Mutating a minibinder against a DUF3888 domain-containing protein

The starting design is a 93-residue minibinder that sets its β-strands against a DUF3888 domain-containing protein from Bacillaceae.

Target sequence: MKKSLFISLMAILLAVTSPVDSKAKNDDNLLSDAFITTLSPHIGNAVTGYYGELTQYALYDVKIISIKRTQSGRSFDFNVVVKIFPFEKAHNYIGVDTLTLSVEPSGVNVTNYIHEEYK

Starting design: GRRVELEADGRRLSAVLGNPVPATTEDGERVIVRTYTFARPVDRDLVLAAVERAVRRLVAGFPAPTRVRIELIEKPDRIKARVYYRELTPEEQ

The two are predicted to dock like this:
């Protein structure tokens, strides 16, 4: 009787304390990927403007170079610098492009575009 | 981008004009980049002349003489004219 209860209690305790598979929790890219996704309409508009036509880049290749506040204190005004790798058909890369975005409560804007040829 | 009509040498051209993009050149100059895209068939020299005329009209309203740079990018089915001109300062706007 008591041994049977003890085993049942141990099974419940083990189930409660079993580690969740942390592979999903260890996706260290979730926050940055979600943030990059929110930038993507603005990046896409600037890329299309620069190249003069719809031009693709892979979201998984976007590199966040820096994020800096533009005001003193805990203001919610940022400059975000990203690097992207635009391509044509079959990932024929056509640039190594660095964009600066202003990120503020009033909106997101691309404020600078630096194009370098892909080698 | 928006469809636009250009003209040079008494001839009309149609292009798609990209949105303006603030940029920095390799020598550190702040510029606006705009790109005109022309579907082929089209004459390259006419494209250059039409774009040069259009952008000279644009910068003629600037408070000081402004250089314009035009880069032609030729593809099998289109010609792109990428235009660079000085970004106005807030005071000039």
């Amino acid at each position: 009787m008591k041994k049977s209860l003890f085993i049942s209690l141990m099974a419940i305790l083990l189930a409660v304390t079993s580690p969740v598979d942390s592979k999903a929790k260890n996706d260290d890219n979730l926050l940055s990927d979600a943030f990059i996704t929110t930038l993507s309409p603005h990046i896409g508009n600037a890329v299309t403007g620069y190249y003069g036509e719809l031009t693709q880049y892979a979201l998984y290749d976007v590199k966040i170079i820096s994020i800096k506040r533009t005001q003193s204190g805990r203001s919610f005004d940022f400059n975000v610098v990203v690097k992207i790798f635009p391509f044509e058909k079959a990932h024929n890369y056509i640039g190594v492009d660095t964009l600066t975005l202003s990120v503020e409560p009033s909106g997101v804007n691309v404020t600078n575009y630096i194009h370098e040829e892909y080698k | 981008g928006r469809r636009v009509e250009l003209e040079a040498d008494g001839r009309r051209l149609s292009a798609v004009l990209g949105n303006p993009v603030p940029a920095t050149t390799e020598d550190g100059e702040r510029v606006i980049v705009r790109t005109y895209t022309f579907a082929r068939p089209v004459d390259r020299d006419l494209v250059l002349a039409a774009v040069e005329r259009a952008v000279r009209r644009l910068v003629a309203g600037f408070p000081a003489p402004t250089r314009v740079r035009i880069e032609l990018i030729e593809k099998p089915d289109r010609i792109k004219a990428r235009v660079y001109y000085r970004e106005l300062t807030p005071e000039e706007q």

Binder strand 3 pairs with a target strand, Pro22 and Thr24 making backbone hydrogen bonds to target Tyr113. Binder Val21, Val33 and Arg82 rest on a helical stretch of the target, while binder Lys75, Arg78 and Lys80 form salt bridges with target glutamates. All structures here are computed, and every statement about binding comes from a prediction of the interface, not a measurement.

Round 1 makes the binder mutation p.Lys75Leu, which is predicted to leave affinity about as it is. On strand 5, lysine forms a salt bridge with target Glu88, whereas leucine finds no lasting partner. The bridge seems to contribute little, and the starting design remains the running best.

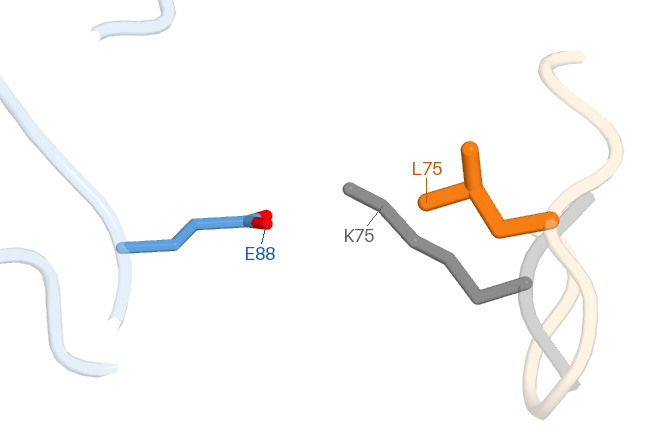
The p.Lys75Leu site, with the old side chain in gray, the new one in orange and target Glu88 in blue. Dashes in these pictures mark polar contacts in a single prediction; the text counts only contacts that most of the models share.

In round 2, modelling says p.Arg82Ser should lower affinity. The arginine, on strand 6, lies against target Tyr50 and hydrogen-bonds to its backbone. Serine does neither, probably for lack of reach. Binder Val21 picks up a contact with that tyrosine, but the mutation is discarded.

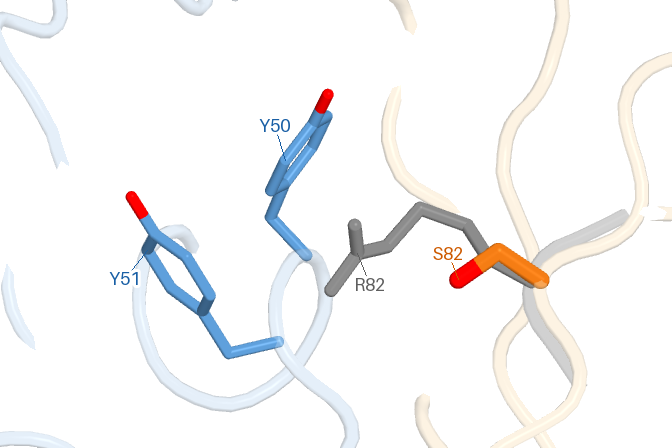
The p.Arg82Ser site with target Tyr50 and Tyr51.

Compared with the running best, the round 3 binder carrying p.Arg78His shows a predicted loss of affinity. A salt bridge from strand 6 to target Glu53 dwindles to a glancing contact, plausibly because histidine is shorter and mostly uncharged. Arginine stays.

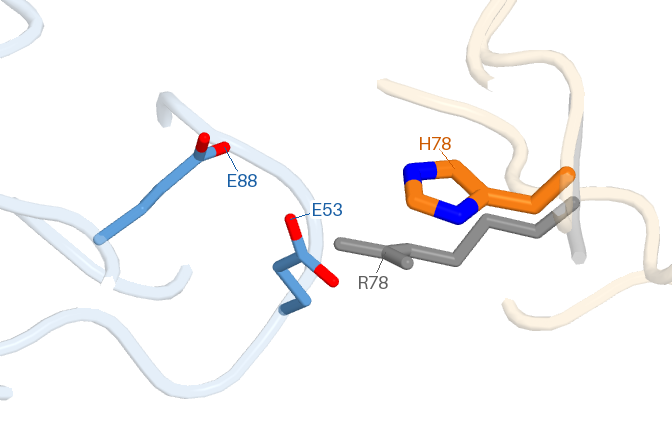
The p.Arg78His site with target Glu53 and Glu88.

Round 4 brings p.Arg82Ala, which weakens predicted affinity. Like serine, alanine gives up both interactions with target Tyr50, suggesting that a small side chain, polar or not, cannot span the gap. The running best is unchanged.

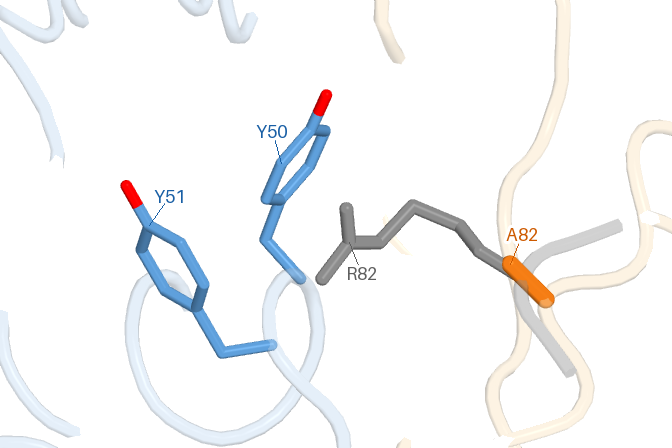
The p.Arg82Ala site with target Tyr50 and Tyr51.

In round 5, p.Val21Tyr is expected to lower affinity sharply. Valine nestles among target Ala46, Gly49 and Tyr113, where helix meets strand. With tyrosine the binder cannot be placed reliably, so crowding by the large ring is only a guess. Valine is retained.

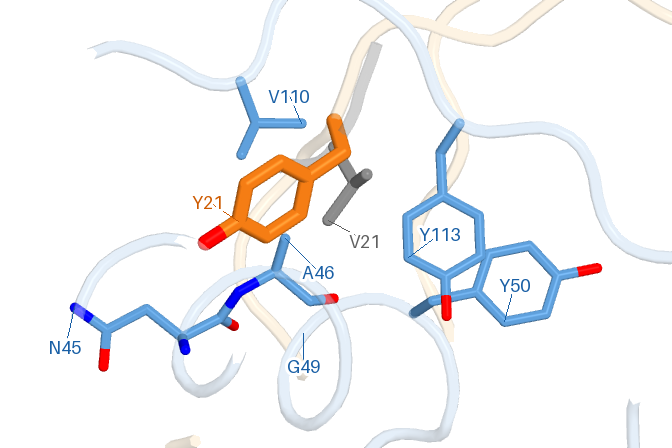
The p.Val21Tyr site with target Asn45, Ala46, Gly49, Tyr50, Val110 and Tyr113.

Against the running best, the round 6 binder with p.Lys80Arg shows a large loss of computed affinity. This strand 6 lysine hydrogen-bonds to the backbone of target Tyr51 and lies along target Glu53, pairing with its charge. Arginine keeps all of this, adding contact with target Gly52 and a salt bridge to target Glu88. The contacts do not explain the loss, and lysine stays.

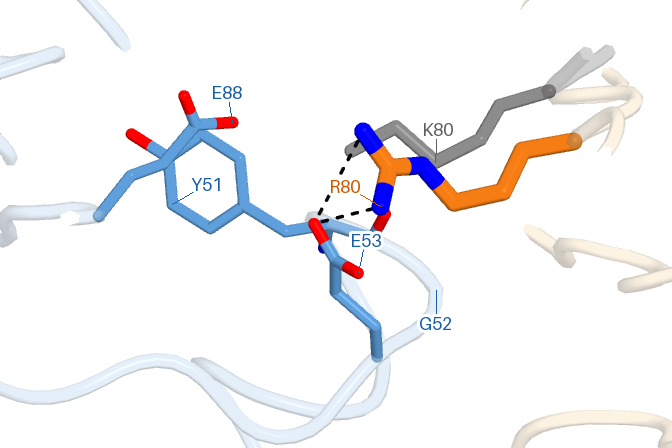
The p.Lys80Arg site with target Tyr51, Gly52, Glu53 and Glu88.

Round 7 introduces p.Gly18Phe, which improves predicted affinity. Glycine on strand 2 has no stable contact with the target, but the phenyl ring covers target Thr48, Gly52 and Glu53, where the helix runs into a loop. Having no side chain, target Gly52 leaves its backbone open to a flat ring, and burying this patch probably supplies the gain.

Elsewhere, binder Asn19 gains a hydrogen bond to target Asn45, binder Lys75 a salt bridge to target Glu53, and binder Lys80 a contact with target Gly52. Binder Thr35 lets go of target Tyr50 and Tyr51, and binder Arg82 holds target Tyr50 by its hydrogen bond alone. This design becomes the running best.

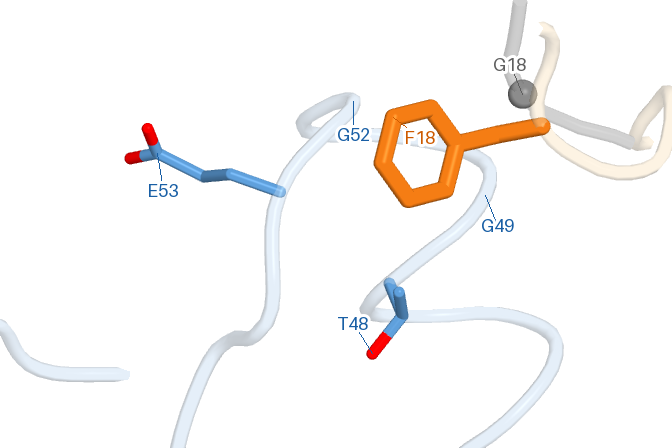
The p.Gly18Phe site with target Thr48, Gly49, Gly52 and Glu53.

In silico, the round 8 mutation p.Phe18Gln should lower affinity. Glutamine still meets target Thr48 and Gly52 but misses Glu53, and the contacts just gained by binder Lys75 and Lys80 disappear. A flexible polar chain seems to cover the patch less well than a ring, so phenylalanine is kept.

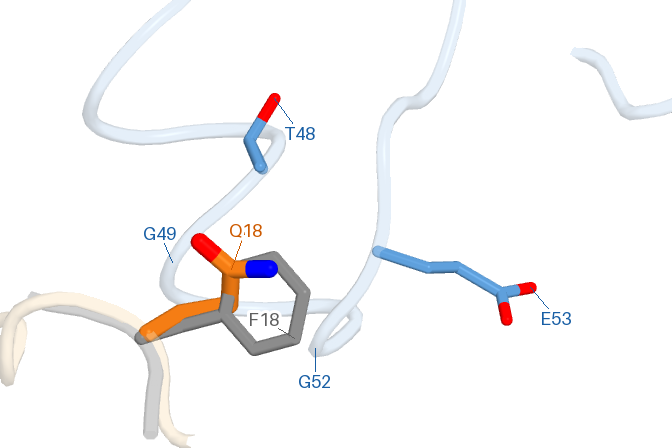
The p.Phe18Gln site with target Thr48, Gly49, Gly52 and Glu53.

Relative to the running best, the round 9 binder carrying p.Lys80Arg, now alongside Phe18, shows a steep fall in predicted affinity. Arginine reproduces lysine's contacts with target Tyr51, Gly52 and Glu53, while binder Lys75 loses its bridge to that glutamate. This hardly accounts for so large an effect. The broader guanidinium group may fit poorly in both backgrounds, and the mutation is dropped.

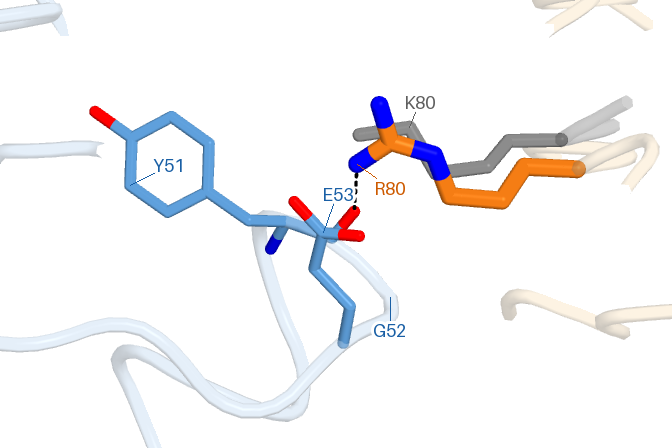
The p.Lys80Arg site with target Tyr51, Gly52 and Glu53.

Round 10 makes p.Leu58Glu, which improves modelled affinity. The position lies in binder helix 1, and neither residue has a lasting contact with the target. The only interface change is the loss of the hydrogen bond from binder Asn19 to target Asn45, so the contacts leave the gain unexplained. Glu58 joins Phe18 in the running best.

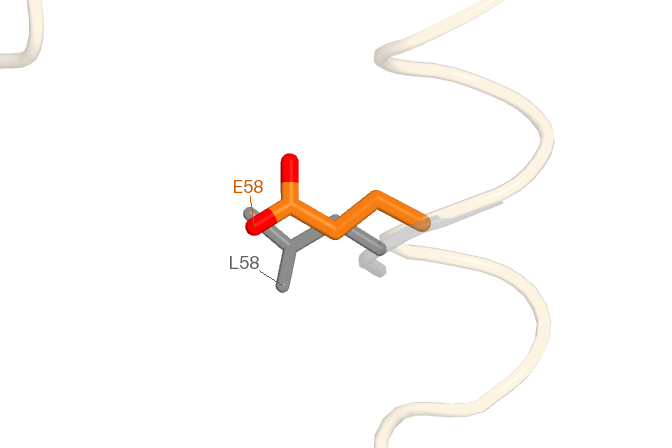
The p.Leu58Glu site, with no target residue near enough to be drawn.

In round 11, computation indicates that p.Thr24Tyr should lower affinity greatly. Threonine hydrogen-bonds to target Asn112 through both backbone and side chain. Tyrosine preserves the backbone pairing with target Tyr113 but merely leans on the asparagine, and binder Lys75 parts from target Glu88. The lost hydrogen bonds are the likely cost, and threonine stays.

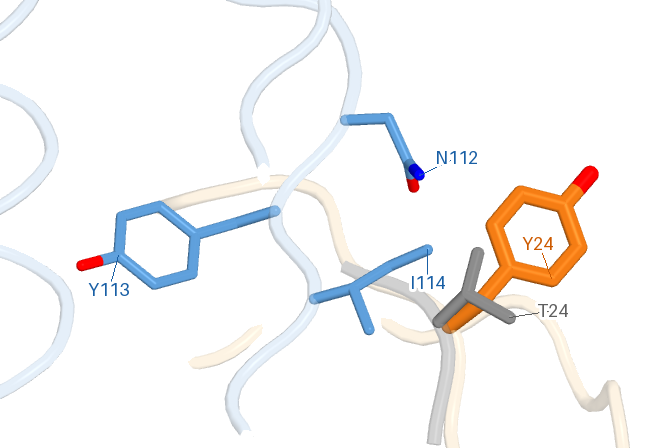
The p.Thr24Tyr site with target Asn112, Tyr113 and Ile114.

Beside the running best, the round 12 binder with p.Lys75Ala shows essentially no change in predicted affinity. Its salt bridges to target Glu53 and Glu88 both vanish. As with leucine here, the charge appears dispensable, perhaps because pairing barely repays the cost of shedding water and ordering a flexible chain. The mutation is not carried forward.

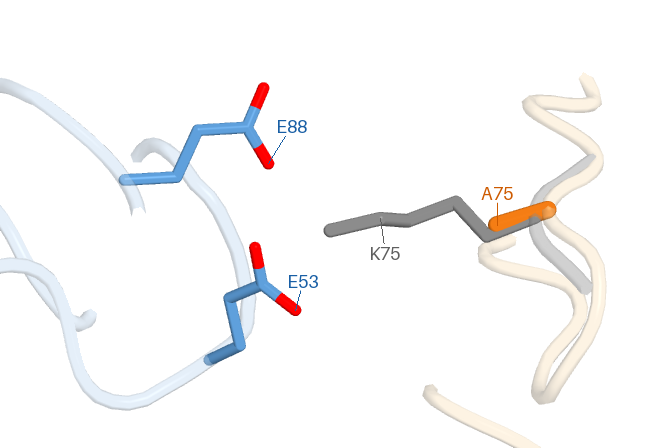
The p.Lys75Ala site with target Glu53 and Glu88.

Round 13 applies p.Val21Tyr to the current background, where it weakens predicted affinity. Tyrosine abandons valine's contacts with target Gly49 and Tyr113, lying against target Asn45, Ala46 and Val110 and hydrogen-bonding to the backbones of the first two. Binder Phe18, Thr24 and Thr35 gain contacts, but binder Arg30 loses its hydrogen bond to target Thr111. The ring appears too large for valine's niche, and the running best stands.

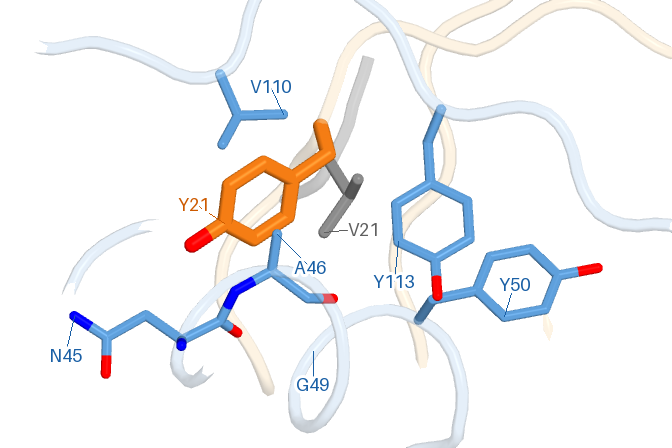
The p.Val21Tyr site with target Asn45, Ala46, Gly49, Tyr50, Val110 and Tyr113.

In silico, the round 14 mutation p.Phe18Tyr should not appreciably alter affinity. Either ring covers target Thr48, Gly52 and Glu53, which suggests that the aromatic face matters and the hydroxyl adds little. Phenylalanine remains.

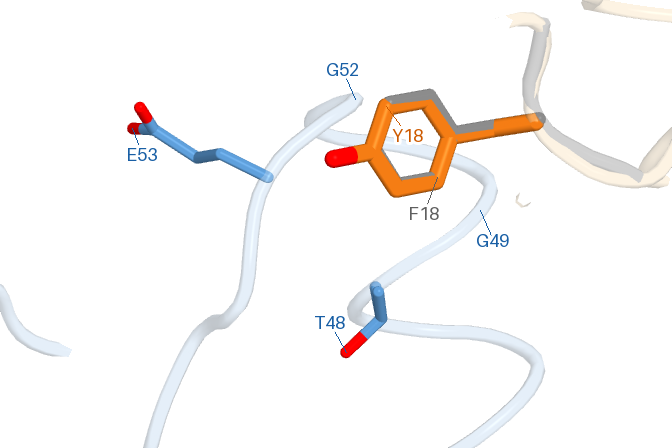
The p.Phe18Tyr site with target Thr48, Gly49, Gly52 and Glu53.

Compared with the running best, the round 15 binder carrying p.Val21Ile shows about the same computed affinity. Isoleucine keeps the contacts with target Ala46, Gly49 and Tyr113, while binder Phe18 reaches target Gly49 and binder Asn19 regains target Asn45. The niche seems to tolerate an extra carbon on a β-branched side chain without rewarding it, so valine stays.

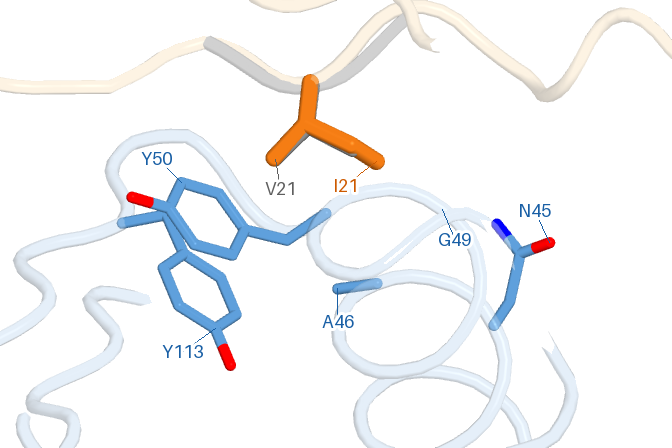
The p.Val21Ile site with target Asn45, Ala46, Gly49, Tyr50 and Tyr113.

Round 16 brings p.Ala23Tyr, which leaves predicted affinity much as it is. On strand 3, alanine touches only target Tyr113. Tyrosine also spreads over target Tyr50, Ile114 and His115, hydrogen-bonding to the histidine's backbone. Binder Pro22, Thr24 and Arg30 add contacts too, but binder Val33 loses target Tyr50, which may offset the gains. Alanine is retained.

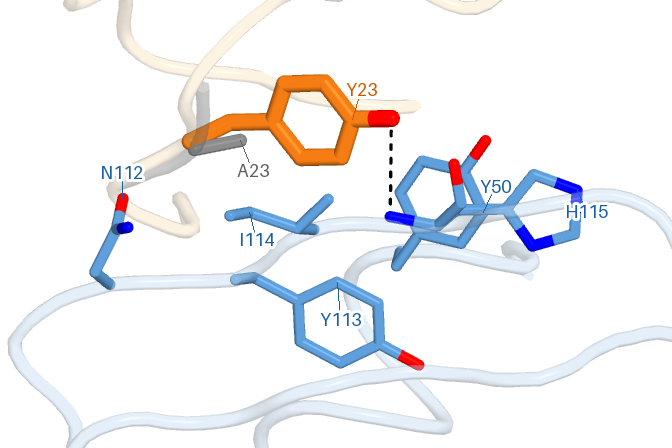
The p.Ala23Tyr site with target Tyr50, Asn112, Tyr113, Ile114 and His115.

The best design overall is p.Gly18Phe/p.Leu58Glu. Its interface is modelled with confidence, and it is predicted to bind far better than the starting design.

Final design: GRRVELEADGRRLSAVLFNPVPATTEDGERVIVRTYTFARPVDRDLVLAAVERAVRREVAGFPAPTRVRIELIEKPDRIKARVYYRELTPEEQ

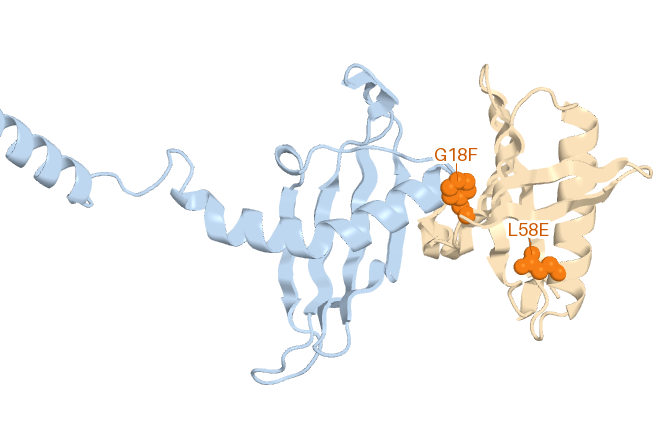
The whole final complex, with the target in pale blue, the binder in pale orange and the side chains of p.Gly18Phe/p.Leu58Glu as orange spheres.

For this target, the predictions favor a binder that pairs a strand with target Tyr113 and covers the nearby helix and loop. On that binder strand, they prefer a compact hydrophobic valine or isoleucine at position 21 and a threonine at 24 to hydrogen-bond with target Asn112. Binder position 18 does best with an aromatic ring over target Thr48, Gly52 and Glu53. Strand 6 calls for long, basic side chains: binder Arg78 and Lys80 to pair with target Glu53, and binder Arg82 to reach the backbone of target Tyr50. Glutamate is favored over leucine at binder position 58 for no evident reason, while positions 23 and 75 tolerate the changes tried.

The predictions argue against tyrosine at binder positions 21 and 24, glycine or glutamine at 18, shorter side chains at 78 and 82, and even the conservative change to arginine at 80. Extra contacts alone do not reliably raise predicted affinity.